A histidine in a loop just beyond a helix marks the binding site on this target, a putative quinol monooxygenase from Bacteroidota (possibly one domain of it). The site takes in the face of that helix and a nearby stretch rich in hydrophobic residues. The binder is an antibody Fv. All structures and outcomes here are computed predictions, and none has been tested by experiment.

Target: MNINLTAIIKSTEGNSDAMKALLLELLADSRKESACIQYDLHQDRENRNVFLFHEIWENQEGLDLHNSQPHIARFVSESVHIIDGPVIIHNTEKLA

Starting Fv: VH: QVQLVESGGGVVQPGRSLRLSCAASGFIFSDAAMHWVRQAPGKGLEWVAVIEPQFGFKSYIESVKGRFTISRDNSKNTLYLQMNSLRVEDTAVYYCALTRKYDGKFYFNWGQGTLVTVSS VL: DVVMTQSPLSLAVTLGQPASISCRSTQSLVTTFGNRMLNWFQQRPGQSPRRLIYKASERSSGVPDRFSGSESGTDFTLKISRVEAEDVGLYYCMQDHVFPHTFGQGTKVEIK

The two are predicted to dock like this:
Amino acid sequence: MNINLTAIIKSTEGNSDAMKALLLELLADSRKESACIQYDLHQDRENRNVFLFHEIWENQEGLDLHNSQPHIARFVSESVHIIDGPVIIHNTEKLA
Amino acid sequence: QVQLVESGGGVVQPGRSLRLSCAASGFIFSDAAMHWVRQAPGKGLEWVAVIEPQFGFKSYIESVKGRFTISRDNSKNTLYLQMNSLRVEDTAVYYCALTRKYDGKFYFNWGQGTLVTVSS
Amino acid sequence: DVVMTQSPLSLAVTLGQPASISCRSTQSLVTTFGNRMLNWFQQRPGQSPRRLIYKASERSSGVPDRFSGSESGTDFTLKISRVEAEDVGLYYCMQDHVFPHTFGQGTKVEIK
């Protein structure tokens, strides 16, 4: 059963362009994973520090592997001083 | 006031298991990255493992992979280290530590440590 | 793994005099956004460590201004402008740029 996620990432003030660049790199590497069905990045129009990933994964095993990848480790290390709070993840049921 | 209190240390034989706990207070636990750092008697500091708030990411030093598991229970503000297949070289004081950002500043706080002795 | 090499491993200093500790990394600790992921810790005898410096040069809250950090490439320096009796202990650098995070071997500072 596919896993549908929305992940919300917030940058600190003045760091939205830096966060955008980092998230685009993460997106490119994540899309190469065989279990990745969708990995789309959006930026809030009004609060430019807010970014959303809309993700679909084939199964839990694929998502677990994703969360252990080197590109995730790199994002965690590179973002430590520009991220505003933890990544917020909604594991969702697709309704329509 | 940030507090980190480790417990669960003791003397065990090689091959046995121990579970360390770290009770945390004085900060938003779910926002923090939590670490275990150890120090063998008379030796330097060695980073052991982390559990990050981002994605639940975990990382370990090579010598403990497959034997140690870091975990957290955000509802109890508690960090854990499950240590299986213990070896003499795992003998150390184990520190719980946190890293977090609050009010534009970056923090690194340490607990008092709990002693683990692995000997026959 | 990134290796952090400290020098000297032992340092005896006269009260009121400056002290300097070096730390060298086997690779760059600079993020793509210019942050230098190097920390300095102090461990007084019988106590838990505390962080003195992060981002190579930023003093942690509550740390006296006699402590300062600097860097050049992969070489990092902790300076104590005027050593006081309470500065006795072990000092460690640590990189947090890549996993696993790694410490230097430590430098023992004592008063002669």

Numbering is sequential along each chain. H: and L: mark the binder's heavy and light chains, and residues without a prefix belong to the target. Each trial mutates the template, the best design so far, and is compared with it.

## Trial 1: L:H97R

In CDR-L3, L:H97 makes a backbone hydrogen bond with S77 on the helix. L:H97R is predicted to boost binding and becomes the template. Arginine keeps that bond and adds a salt bridge to E78. The charge pair may help, but heavy-chain contacts also shift, including a new hydrogen bond from H:Q54 to the V87 backbone, so the cause is uncertain.

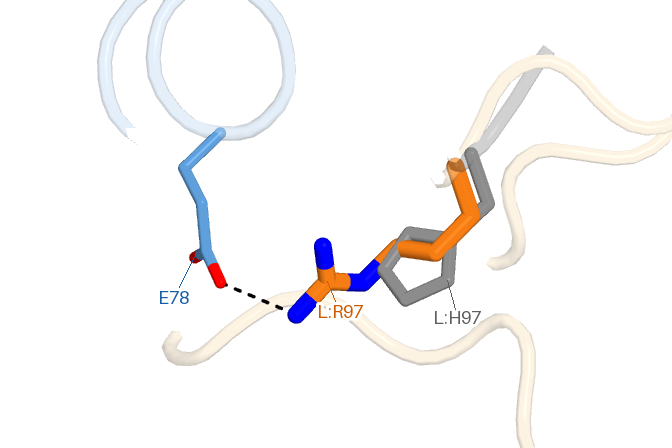
L:H97R beside E78, with the old side chain in gray, the new one in orange and the target in blue. These views use one predicted model apiece and draw its polar contacts as dashes; the discussion ignores those that don't recur across predictions.

## Trial 2: L:Y54N

The framework residue L:Y54 has no consistent contact with the target. Predicted binding is essentially unchanged by L:Y54N, and the template stays. Asparagine forms no lasting contact either, which probably explains the indifference.

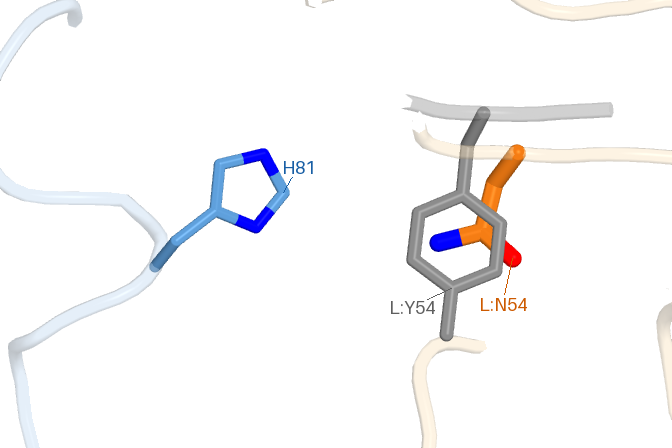
L:Y54N shown with H81.

## Trial 3: H:F57Y + L:T31D + L:F99W

H:F57 in CDR-H2 lies against S68, I72 and A73, L:T31 in CDR-L1 grazes E78, and L:F99 in CDR-L3 touches A73 and V76. Together, the mutations are predicted to destabilize the complex severely, and they are dropped. The variant cannot be placed reliably on the target. Aspartate might repel E78, or the enlarged rings might crowd the helix, but these effects cannot be separated.

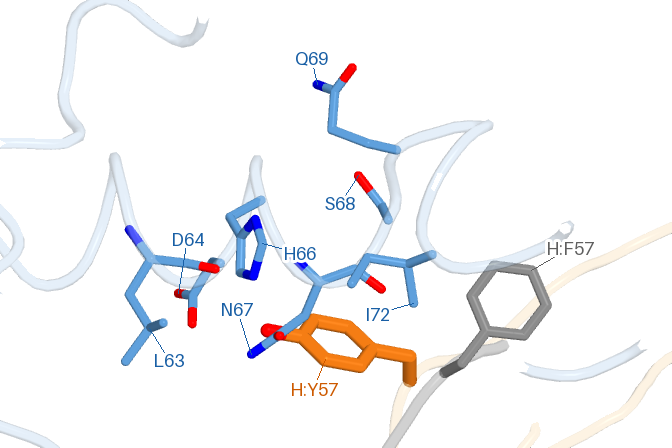
H:F57Y, laid onto the earlier design's pose, with the target stretch from L63 to I72.

## Trial 4: H:E52Y

H:E52 in CDR-H2 rests against V76. The complex is predicted to be stabilized by H:E52Y, which joins the template. Tyrosine keeps the contact, and an aromatic ring plausibly suits a nonpolar valine better than a carboxylate does. Nearby, H:F57 trades S68 for V76 and H:P53 meets P86, while H:Q54 regains I83 but loses P86 and its bond to V87.

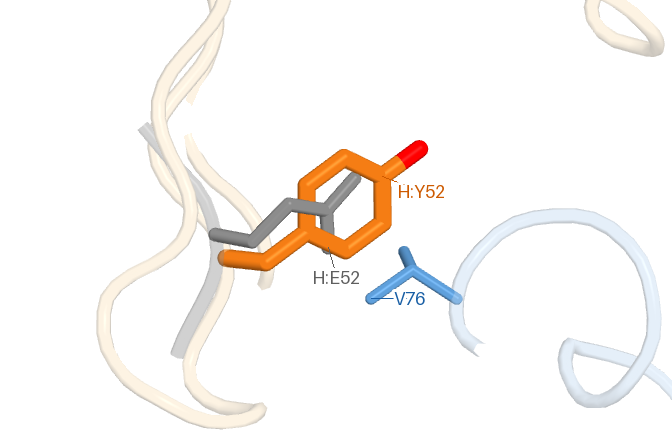
H:E52Y beside V76.

## Trial 5: H:F57L

H:F57 now spans I72, A73 and V76. H:F57L is predicted to diminish binding sharply and is discarded. Leucine retains A73 and V76 but loses I72, and L:M37 loses H81. Hydrophobicity alone seems insufficient here, with the patch apparently calling for a ring's breadth.

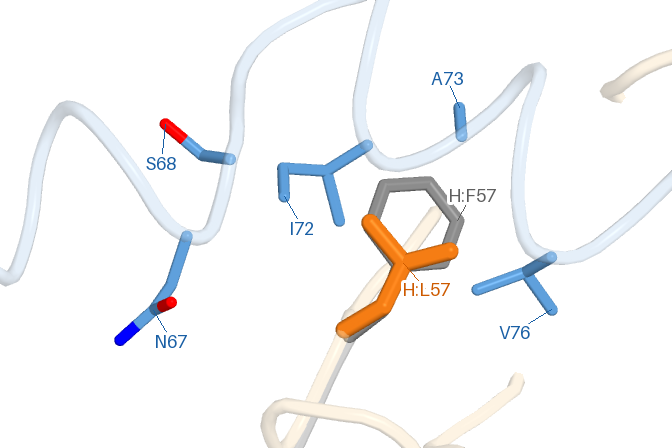
H:F57L with I72, A73, V76 and neighboring target residues.

## Trial 6: H:S30F + L:N35T + L:M37Y

H:S30 in CDR-H1 brushes P86. In CDR-L1, L:N35 lightly touches H81 and I82, while L:M37 lies against S77, V80 and H81. The set is predicted to destabilize the complex, so the template stands. H:F30 and L:T35 sit more firmly on P86 and H81, respectively, and L:Y37 adds hydrogen bonds to the backbone of S77 and E78. However, L:T32 loses its hydrogen bonds to E78, a loss that may outweigh the gains.

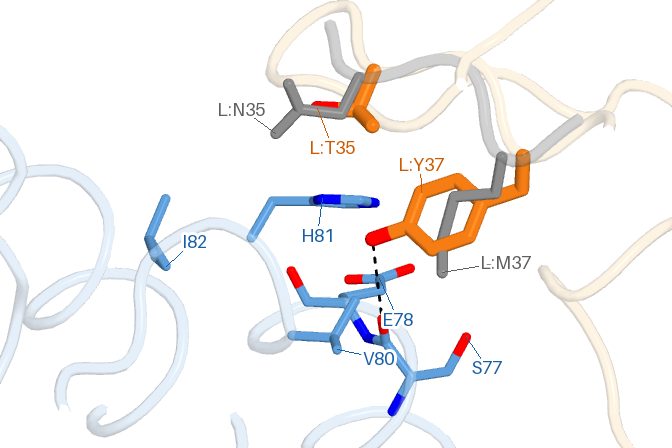
L:M37Y + L:N35T with S77, E78, V80, H81 and I82.

## Trial 7: L:R97L

L:R97 hydrogen-bonds to S77 and pairs with E78. L:R97L leaves predicted binding about level, and arginine is retained. Leucine preserves only the backbone bond to S77, and L:M37 loses its contact with that serine. The salt bridge therefore appears dispensable in this template, and it is unlikely to be the whole explanation for trial 1.

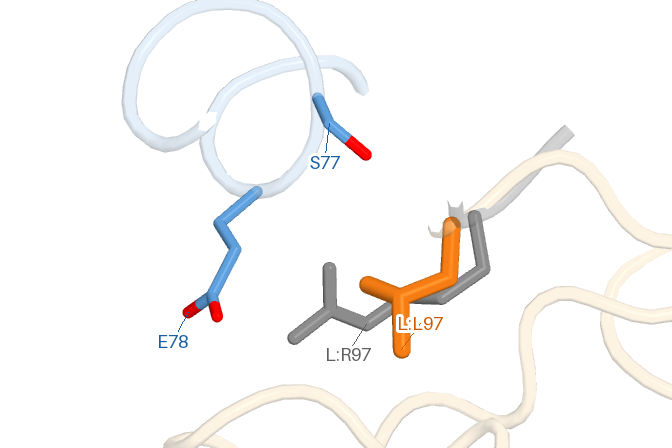
L:R97L with S77 and E78.

## Trial 8: L:T31Y

L:T31 sits against E78. A large predicted destabilization follows from L:T31Y, which is rejected. No dependable binding arrangement emerges. Tyrosine may be too bulky for the place where CDR-L1 meets the helix, next to the hydrogen bonds made by L:T32.

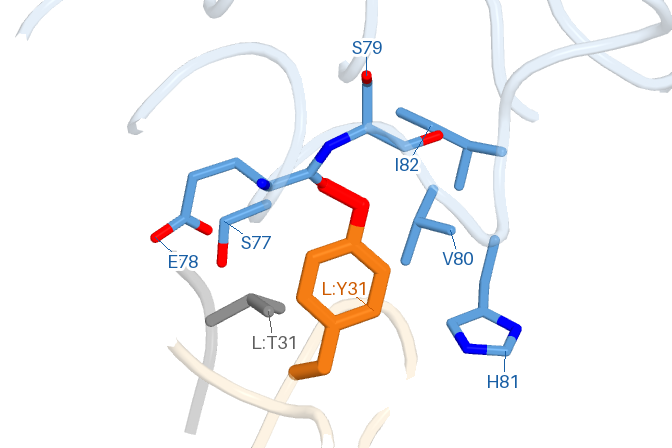
L:T31Y with the target stretch from S77 to I82.

## Trial 9: H:D31S + H:K101R + L:F33V

H:D31 in CDR-H1 contacts P86, H:K101 in CDR-H3 contacts T12, and L:F33 in CDR-L1 covers A18, A21, L22 and I82. This combination is predicted to boost binding, and all three mutations enter the template. Serine only skims P86, arginine keeps T12, and valine just reaches A18 and E78. H:F106 gains V80, while L:M37 loses S77 and H81. These mostly lighter contacts do not explain the improvement, and no single mutation can be credited.

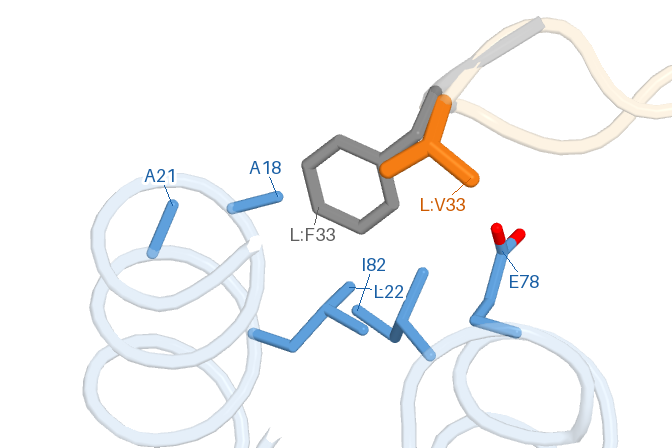
L:F33V with A18, A21, L22, E78 and I82.

## Trial 10: H:F57I

H:F57 still covers I72, A73 and V76. H:F57I is predicted to diminish binding greatly, so phenylalanine stays. The variant has no trustworthy pose. As with leucine, a branched aliphatic side chain seems a poor substitute for the flat ring.

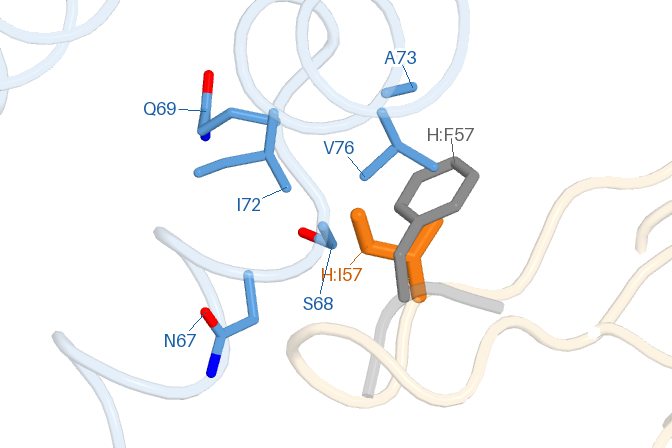
H:F57I with I72, A73, V76 and neighboring target residues.

## Trial 11: H:P53E + L:V33T + L:Y54W

H:P53 in CDR-H2 rests on P86, L:V33 grazes A18 and E78, and L:Y54 now brushes H81. The complex is predicted to be strongly destabilized, and none of the mutations is kept. Glutamate loses P86, threonine remains peripheral, and tryptophan settles against H81. H:R101 moves from T12 to I83, while H:Q54 loses I83 and H:F57 loses V76. Removing the rigid proline may unsettle CDR-H2, although that change is not tested alone.

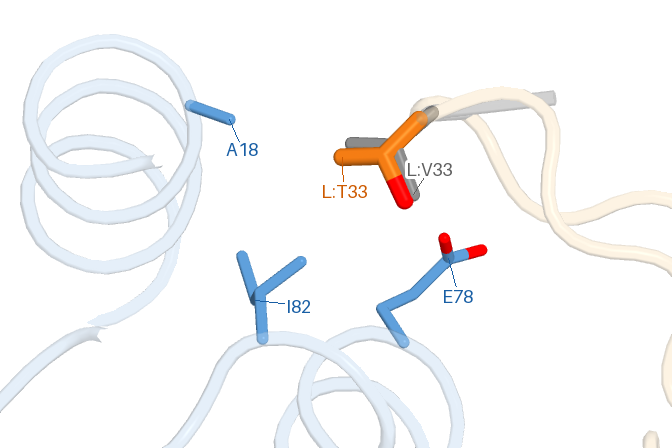
L:V33T with A18, E78 and I82.

## Trial 12: L:Y54N

In this template, L:Y54 has a slight contact with H81. L:Y54N makes no appreciable difference to predicted stability and is not adopted. Asparagine touches H81 just as lightly, suggesting that the tyrosine ring contributes little.

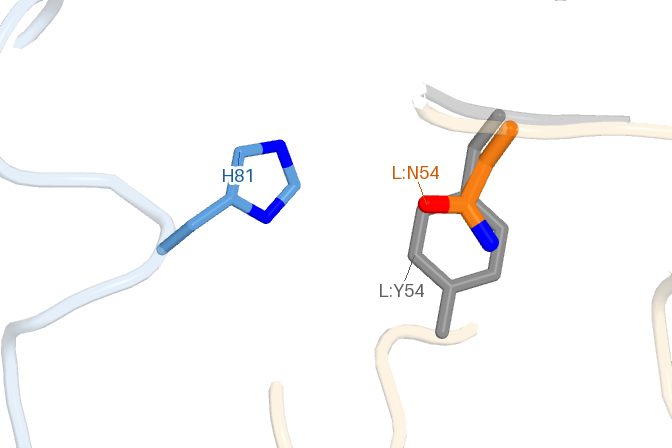
L:Y54N near H81.

## Trial 13: H:F57Y + H:F106L + L:Y54H

H:F57 lies across I72, A73 and V76, H:F106 in CDR-H3 covers V80 and H81, and L:Y54 skims H81. These mutations are predicted to diminish binding, and the template is unchanged. H:Y57 keeps the phenylalanine's partners, H:L106 loses V80, and L:H54 falls out of contact. Reduced coverage of V80 is a plausible cause, but a penalty for the tyrosine hydroxyl cannot be excluded.

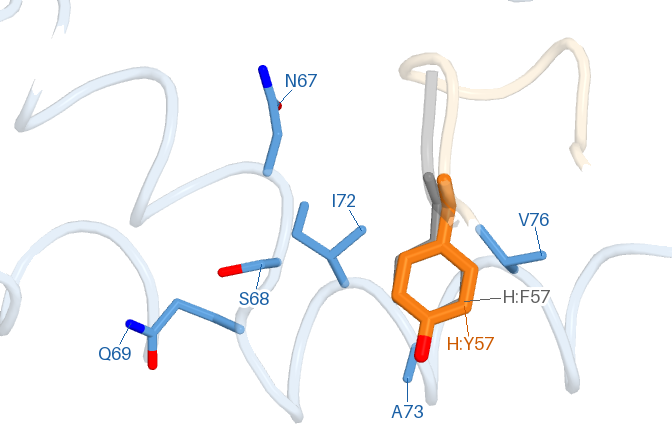
H:F57Y with I72, A73, V76 and neighboring target residues.

## Trial 14: H:Y52N + H:P53Y + L:M37T

H:Y52 contacts V76, H:P53 contacts P86, and L:M37 contacts V80. Replacing them together is predicted to destabilize the complex substantially, so the variant is set aside. Asparagine only grazes V76 and threonine loses V80, although H:Y53 keeps P86 and L:F99 gains V76. Poorer coverage of the valines by the shortened side chains, or loss of the proline's constraint, could be responsible.

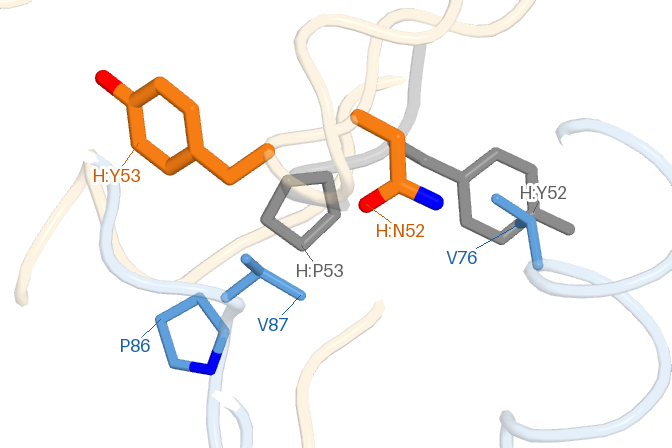
H:P53Y + H:Y52N with V76, P86 and V87.

## Trial 15: H:F55W

H:F55 in CDR-H2 nestles against I72, F75 and V87. With H:F55W, predicted binding holds roughly steady, and phenylalanine is kept. Tryptophan retains those partners and also reaches L26, N67 and I89. The pocket appears to have room for a larger ring without rewarding it.

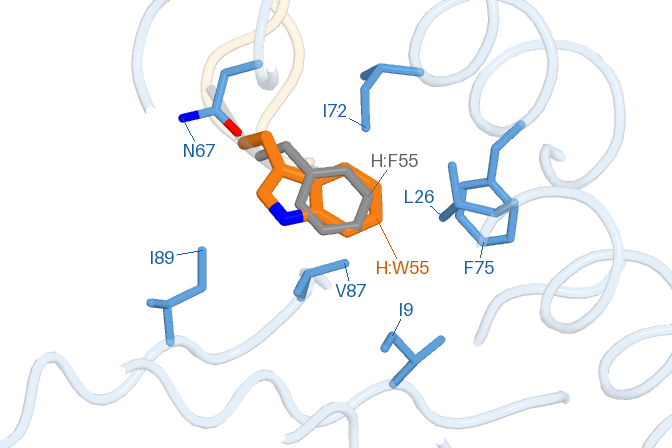
H:F55W with I9, L26, N67, I72, F75, V87 and I89.

## The final design

The best design is the template from trial 9, carrying H:D31S + H:E52Y + H:K101R + L:F33V + L:H97R. It is predicted to bind far better than the starting Fv, with moderate confidence in the modelled interface.

Final Fv: VH: QVQLVESGGGVVQPGRSLRLSCAASGFIFSSAAMHWVRQAPGKGLEWVAVIYPQFGFKSYIESVKGRFTISRDNSKNTLYLQMNSLRVEDTAVYYCALTRRYDGKFYFNWGQGTLVTVSS VL: DVVMTQSPLSLAVTLGQPASISCRSTQSLVTTVGNRMLNWFQQRPGQSPRRLIYKASERSSGVPDRFSGSESGTDFTLKISRVEAEDVGLYYCMQDRVFPHTFGQGTKVEIK

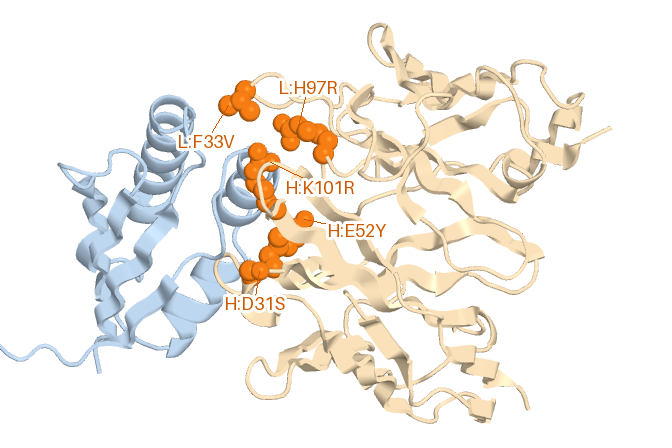
The final complex, with the target in pale blue, the binder in pale orange and side chains that differ from the start as orange spheres.

The predictions favor an aromatic CDR-H2 against the target's hydrophobic surface: H:Y52 on V76, H:F57 across I72, A73 and V76, and phenylalanine or tryptophan at H:55 against I72, F75 and V87. On the polar side, they favor a small residue such as threonine at L:31, with L:T32 hydrogen-bonded to E78. L:97 holds S77 through a backbone bond, and arginine and leucine serve about equally there. Keeping H:P53 on P86, H:F106 on V80 and H81, and L:M37 on V80 also looks favorable, though this rests on combined mutations only.

The clearest changes to avoid are leucine or isoleucine at H:57, tyrosine at L:31 and a return to glutamate at H:52. Additional contacts alone do not ensure better predicted binding.